A helical minibinder against a bacterial HPr domain

The starting design was a 93-residue minibinder that laid its first and fourth helices against the HPr domain of the multiphosphoryl transfer protein from Escherichia coli O157:H7. All structures and changes in binding described here were computed, not measured.

Target sequence: MLTIQFLCPLPNGLHARPAWELKEQCSQWQSEITFINHRQNAKADAKSSLALIGTGTLFNDSCSLNISGSDEEQARRVLEEYIQVRFIDS

Starting design: SDKAVVEFLLSEILKVLKQIKKDKKKAEKLLMKLFKLFKKYLKPRPDEKIPRKKYDKLMRAEKKFKKKLGNVTAKEFIEILEVAVEVIAKRFP

In silico complex, binder last:
Amino acid sequence: MLTIQFLCPLPNGLHARPAWELKEQCSQWQSEITFINHRQNAKADAKSSLALIGTGTLFNDSCSLNISGSDEEQARRVLEEYIQVRFIDS
Amino acid sequence: SDKAVVEFLLSEILKVLKQIKKDKKKAEKLLMKLFKLFKKYLKPRPDEKIPRKKYDKLMRAEKKFKKKLGNVTAKEFIEILEVAVEVIAKRFP
């Protein structure tokens, strides 16, 4: 299991568009991917946009993606870059 | 504003989601109200192709939902709400 730790960079929080886009990025992998909001103590299947929205994640919340599976190393590398570079909300 | 519309629609979606396991009849009533809001806020302009396709899928889901009242499964509720999230995501970038 590999973990990506980050602060939610989205000024408007994890709403419909970024939740849907994150779900699309996570759904490309065979690995099981769990999103954790540490402030809310909430966990979500990162392949579900409704679950992601339901975490109530706000700007600057402490978050993790936990990645576990056969492709976990490549998934972590790609998803870490996505979060740093492309996980943005206008 | 677009931000206020998105926040409102997502709040209403989450209300339905909360009720699916607690009170299925209440979830159905909330979803019927929510479809009225989708028509008010998500109807695409005539020349928008991508949001129109997904909006039309959402409206077809409304027809099936109304025919199945009393017999709608939790999975069917979730499928409808996921389509709605996609429509919102594509309508309001």

On the binder's first helix, Lys3 hydrogen-bonded to target Asn12, Leu10 rested on target His15 and Ala16, and Leu14 met target Ile53. On the fourth, Glu82 hydrogen-bonded to target Ser48, Ser49 and the Leu50 backbone, while Val85 covered a nonpolar patch formed by target Ala16, Leu50 and Ile53. The end of that helix lay against target Arg17 and Trp20. This design was the first baseline.

The first mutant had isoleucine in place of Val85 and leucine in place of Ile88, both neighbours of target Ala16. It was expected to be a weaker binder and could not be placed reliably. The patch may have been sensitive to side-chain shape, though the two effects could not be separated.

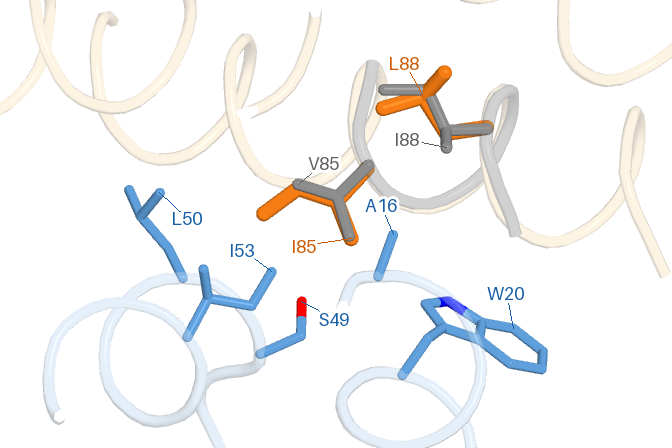
Isoleucine in place of Val85 and leucine in place of Ile88, with old side chains gray, new ones orange and target residues, including Ala16, Leu50 and Ile53, blue. The close-ups each come from a single predicted structure, whose polar contacts are dashed; the discussion ignores those that don't recur across predictions.

Isoleucine in place of Val85 was next combined with aspartate in place of the hydrogen-bonding Glu82, and isoleucines in place of Leu30 and Lys33, which had no lasting target contact. A far weaker binder was expected, and its position was uncertain. The shorter acid may have failed to reach the target serines.

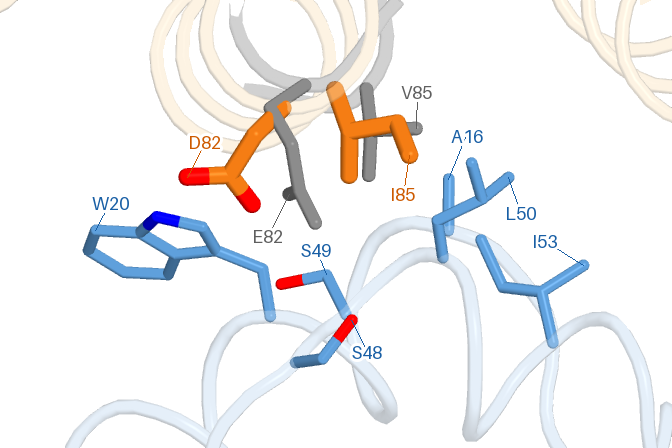
Isoleucine in place of Val85 and aspartate in place of Glu82, near target Ser48, Ser49 and Leu50.

Another mutant put leucine in place of Glu82, at the target serines, and tyrosine in place of Val85, over the nonpolar patch. It was expected to bind far more weakly, and no dependable arrangement emerged. Lost hydrogen bonds or crowding by the ring could have been responsible.

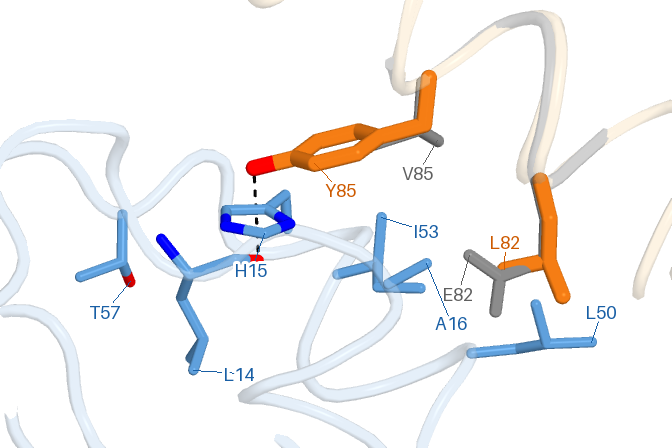
Tyrosine in place of Val85 and leucine in place of Glu82, with the old binder overlaid on the new pose near target Ala16, Leu50 and Ile53.

Leucine in place of Ile88, which touched target Ala16, came with three edits at positions lacking steady contact: isoleucine in place of Glu12, glutamate in place of Lys75 and leucine in place of Arg91. The prediction was a weaker binder. Leu88 only grazed target Ala16, Glu82 lost its bond to the target Leu50 backbone, and Ala89 no longer rested on target Arg17, suggesting a looser fourth helix.

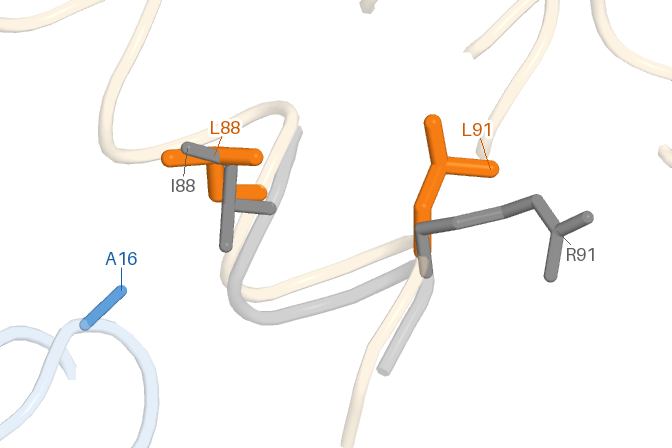
Leucines in place of Ile88 and Arg91, with target Ala16.

Glutamine in place of Leu10 altered a side chain lying on target His15 and Ala16. This mutant was expected to be a far stronger binder and became the baseline. Gln10 kept both contacts and hydrogen-bonded to the target Ala16 backbone, while Glu82 gained a bond to the target Ser49 backbone. The amide probably helped by satisfying a polar backbone group, which a leucine side chain cannot do.

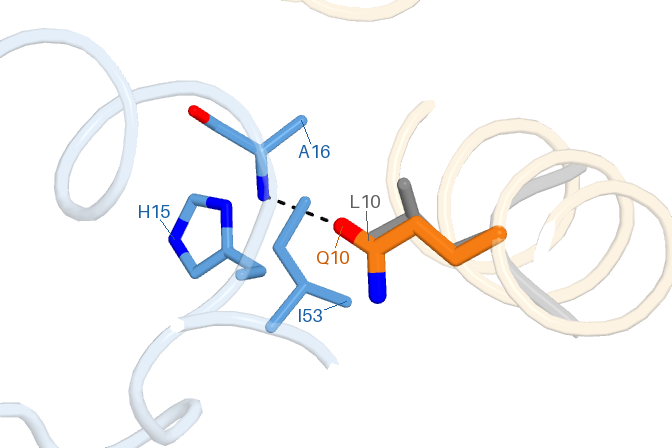
Glutamine in place of Leu10, beside target His15, Ala16 and Ile53.

Arginine in place of Leu17, which grazed target Leu50, was then joined by aspartate in place of Glu82 at the target serines, and by isoleucine in place of Val85 and leucine in place of Ile88 at the nonpolar patch. Binding was expected to be weaker. Binder Arg17 met target Leu50, and Ile85 and Leu88 held the patch, but Asp82 made none of glutamate's hydrogen bonds, a plausible source of the loss.

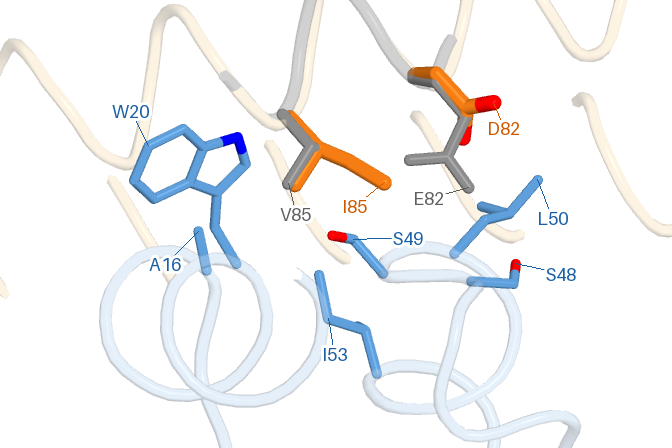
Isoleucine in place of Val85 and aspartate in place of Glu82, with target Ser48, Ser49, Leu50 and Ile53.

Arginine in place of Leu17, at the edge of target Leu50, was also tried alone. The mutant was expected to be a far weaker binder and had no reliable placement. A charge beside a nonpolar surface can be costly, but the contacts did not explain why the edit fared worse alone than in company.

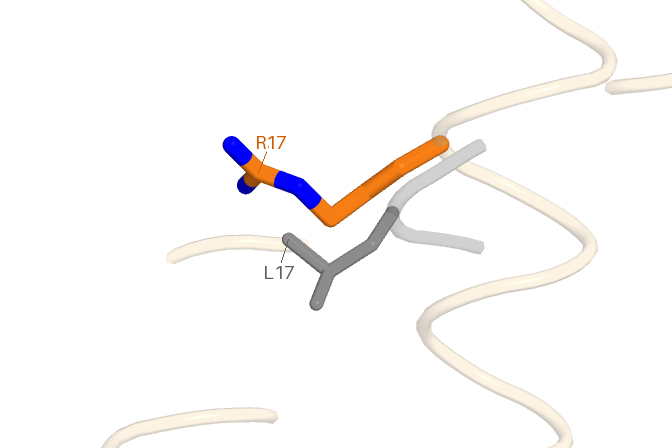
Arginine in place of Leu17, with the old binder overlaid on the new pose and no target residue near enough to draw.

The next mutant carried phenylalanine in place of Ile13, which brushed target Leu50, and serine in place of the hydrogen-bonding Glu82. Far weaker binding was predicted. Phe13 settled against target Leu50, but Ser82 made no hydrogen bonds to the target, and binder Gln10, Leu14 and Val85 all lost packing. The ring apparently could not compensate.

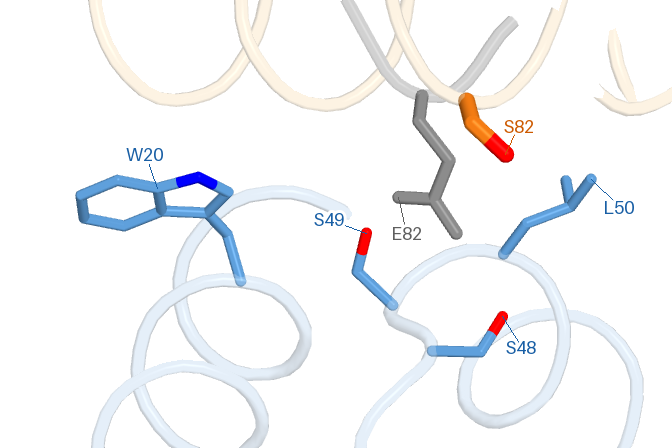
Serine in place of Glu82, near target Ser48, Ser49 and Leu50.

Tryptophan in place of binder Leu14, which lay on target Ile53, was paired with leucine in place of Glu82, the partner of the target serines. The pair was expected to make a far weaker binder, with no trustworthy pose. Leucine could not supply glutamate's hydrogen bonds, and tryptophan's bulk may have added to the cost.

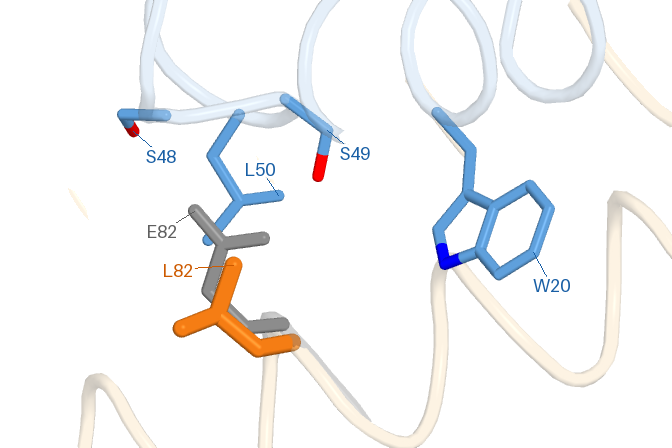
Leucine in place of Glu82, near target Ser48, Ser49 and Leu50.

On its own, aspartate in place of Glu82 shortened the acid bonded to target Ser48, Ser49 and Leu50 by one carbon. This mutant was expected to be a weaker binder. Asp82 only skimmed target Ser48 and Leu50, and binder Val85 and Ala89 lost packing. Since the charge was unchanged, reach seemed to be what mattered.

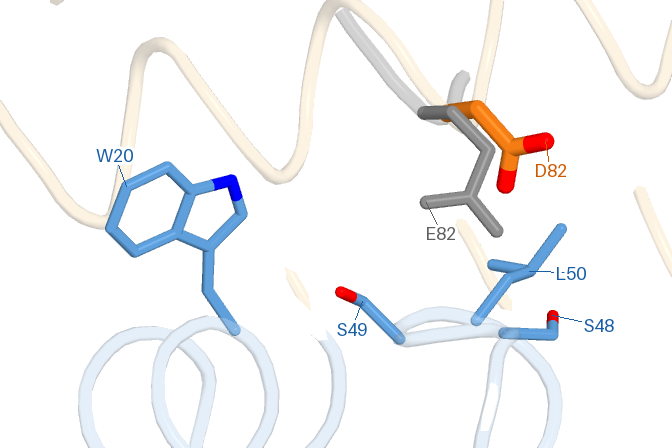
Aspartate in place of Glu82, with target Trp20, Ser48, Ser49 and Leu50.

Glutamate in place of Val6, which lightly touched target His15 and Ala16, came with leucine in place of Gln10, the partner of the target Ala16 backbone. Predicted binding was about the same, so the baseline stayed. Glu6 hydrogen-bonded to target His15 and the Ala16 backbone, while Leu10 lay against both residues. Position 6 had apparently taken over the polar role of position 10.

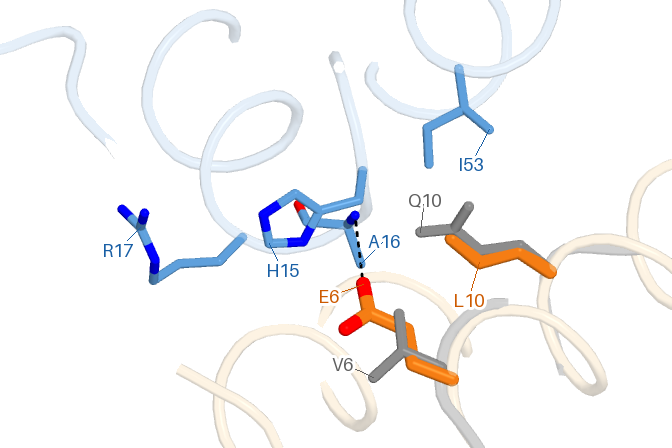
Leucine in place of Gln10 and glutamate in place of Val6, beside target His15 and Ala16.

Asparagine in place of Val6, at the fringe of target His15, was combined with aspartate in place of Val85, on the nonpolar patch. A far weaker binder was expected, and its pose was doubtful. Burying a carboxylate against target Leu50 and Ile53 was the likelier problem, although neither edit was tested alone.

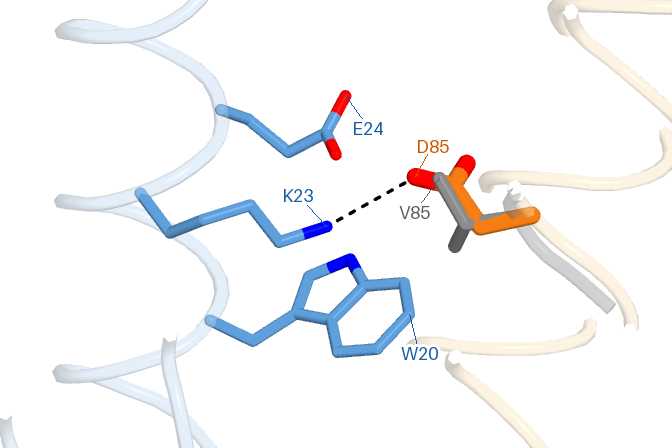
Aspartate in place of Val85, with the old binder overlaid on the new pose near target Trp20, Lys23 and Glu24.

Arginine in place of Lys3, which hydrogen-bonded to target Asn12, accompanied glutamate in place of the lightly engaged Val6. The mutant was expected to bind about as well as the baseline and was not kept. Arg3 bonded to the target Asn12 backbone, and Glu6 to target His15 and the Ala16 backbone. However, Gln10 lost its packing on the latter two, and Glu82 its bond to the target Ser49 backbone, so gains and losses may have cancelled.

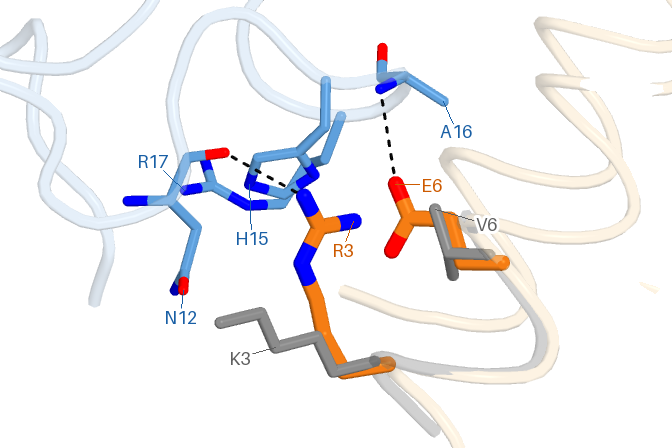
Arginine in place of Lys3 and glutamate in place of Val6, near target Asn12, His15 and Ala16.

Another mutant had glutamate in place of Val6 and arginine in place of Leu17, both marginal contacts, with alanine in place of Glu7 and phenylalanine in place of Lys90, neither of which steadily touched the target in the baseline. It was expected to be a far stronger binder, and all four edits were carried forward. Glu6 bonded to target His15 and the Ala16 backbone, binder Arg17 lay on target Leu50, and Ala7 made no steady contact. Phe90 rested against target Arg17 and Trp20, whose flat groups suit an aromatic partner. That contact was a plausible contributor, but no single edit could be credited.

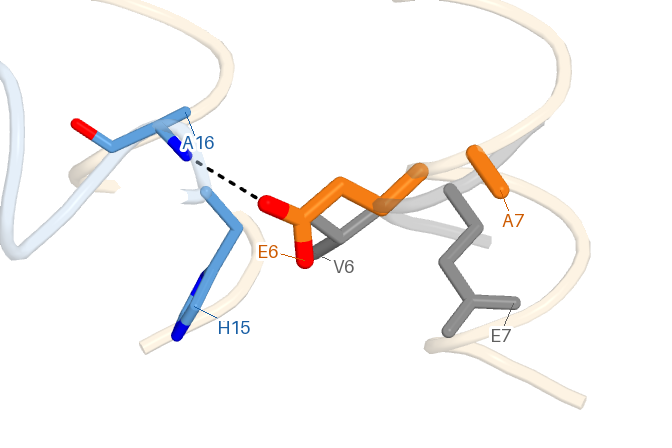
Glutamate in place of Val6 and alanine in place of Glu7, beside target His15 and Ala16.

Isoleucines then went in place of Glu6, bonded to target His15 and Ala16, and binder Arg17, which lay on target Leu50. The expectation was a weaker binder. Ile17 kept its predecessor's contact, whereas Ile6 made no hydrogen bonds and scarcely reached target His15. This pointed to position 6 as the likelier cause.

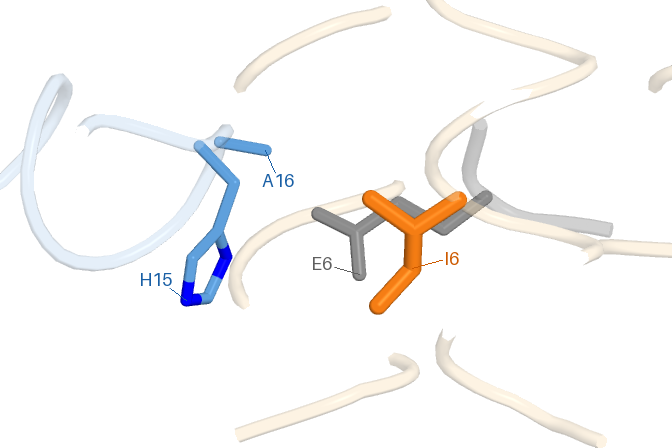
Isoleucine in place of Glu6, beside target His15 and Ala16.

Arginine in place of Lys3, bonded to target Asn12, was paired with leucine in place of Gln10, which bonded to the target Ala16 backbone and touched target Ile53. This mutant was expected to be a slightly stronger binder and became the baseline. Arg3 only brushed target Asn12 and His15, while Leu10 nestled against target Ala16 and Ile53. With Glu6 already satisfying the backbone, a nonpolar side chain may have suited position 10 a little better.

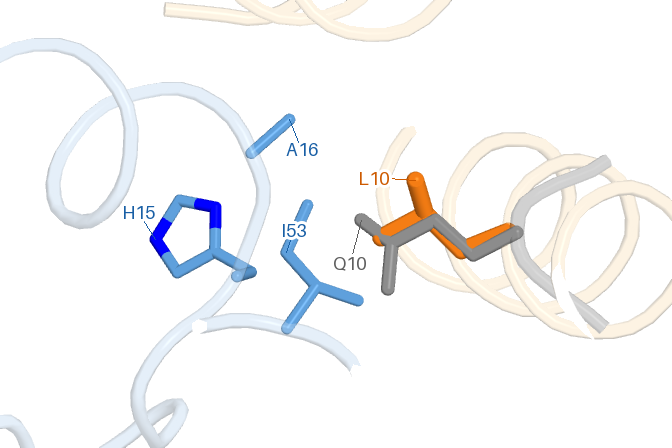
Leucine in place of Gln10, with target His15, Ala16 and Ile53.

That mutant was the best overall, with a confidently modelled interface and far stronger predicted binding than the start. It differed from the start by binder Arg3, Glu6, Ala7, Arg17 and Phe90, position 10 having returned to leucine.

Final design: SDRAVEAFLLSEILKVRKQIKKDKKKAEKLLMKLFKLFKKYLKPRPDEKIPRKKYDKLMRAEKKFKKKLGNVTAKEFIEILEVAVEVIAFRFP

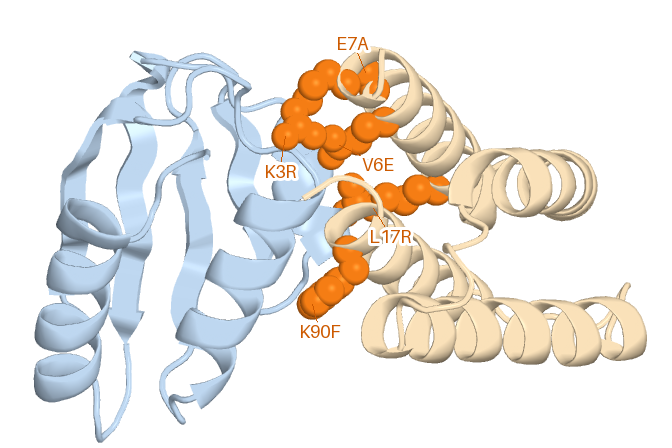
The final complex, with the target pale blue, the binder pale orange and side chains that differ from the start as orange spheres.

The predictions favored a binder with two polar anchors around a nonpolar centre. One was Glu82, long enough to hydrogen-bond to target Ser48 and the backbone of Ser49 and Leu50; every mutant with aspartate, serine or leucine there fared worse. The other was a partner for the target Ala16 backbone, either Gln10 or Glu6, with no apparent need for both. Between them, binder Leu10, Leu14, Leu81, Val85 and Ile88 covered target Ala16, Leu50 and Ile53, while a small Ala89 and an aromatic Phe90 met target Arg17 and Trp20.

The predictions argued against leaving positions 6 and 10 both nonpolar, and against introducing arginine at binder position 17 by itself. They also disfavored larger or charged residues at position 85 and leucine at position 88, although those edits were seen only alongside others.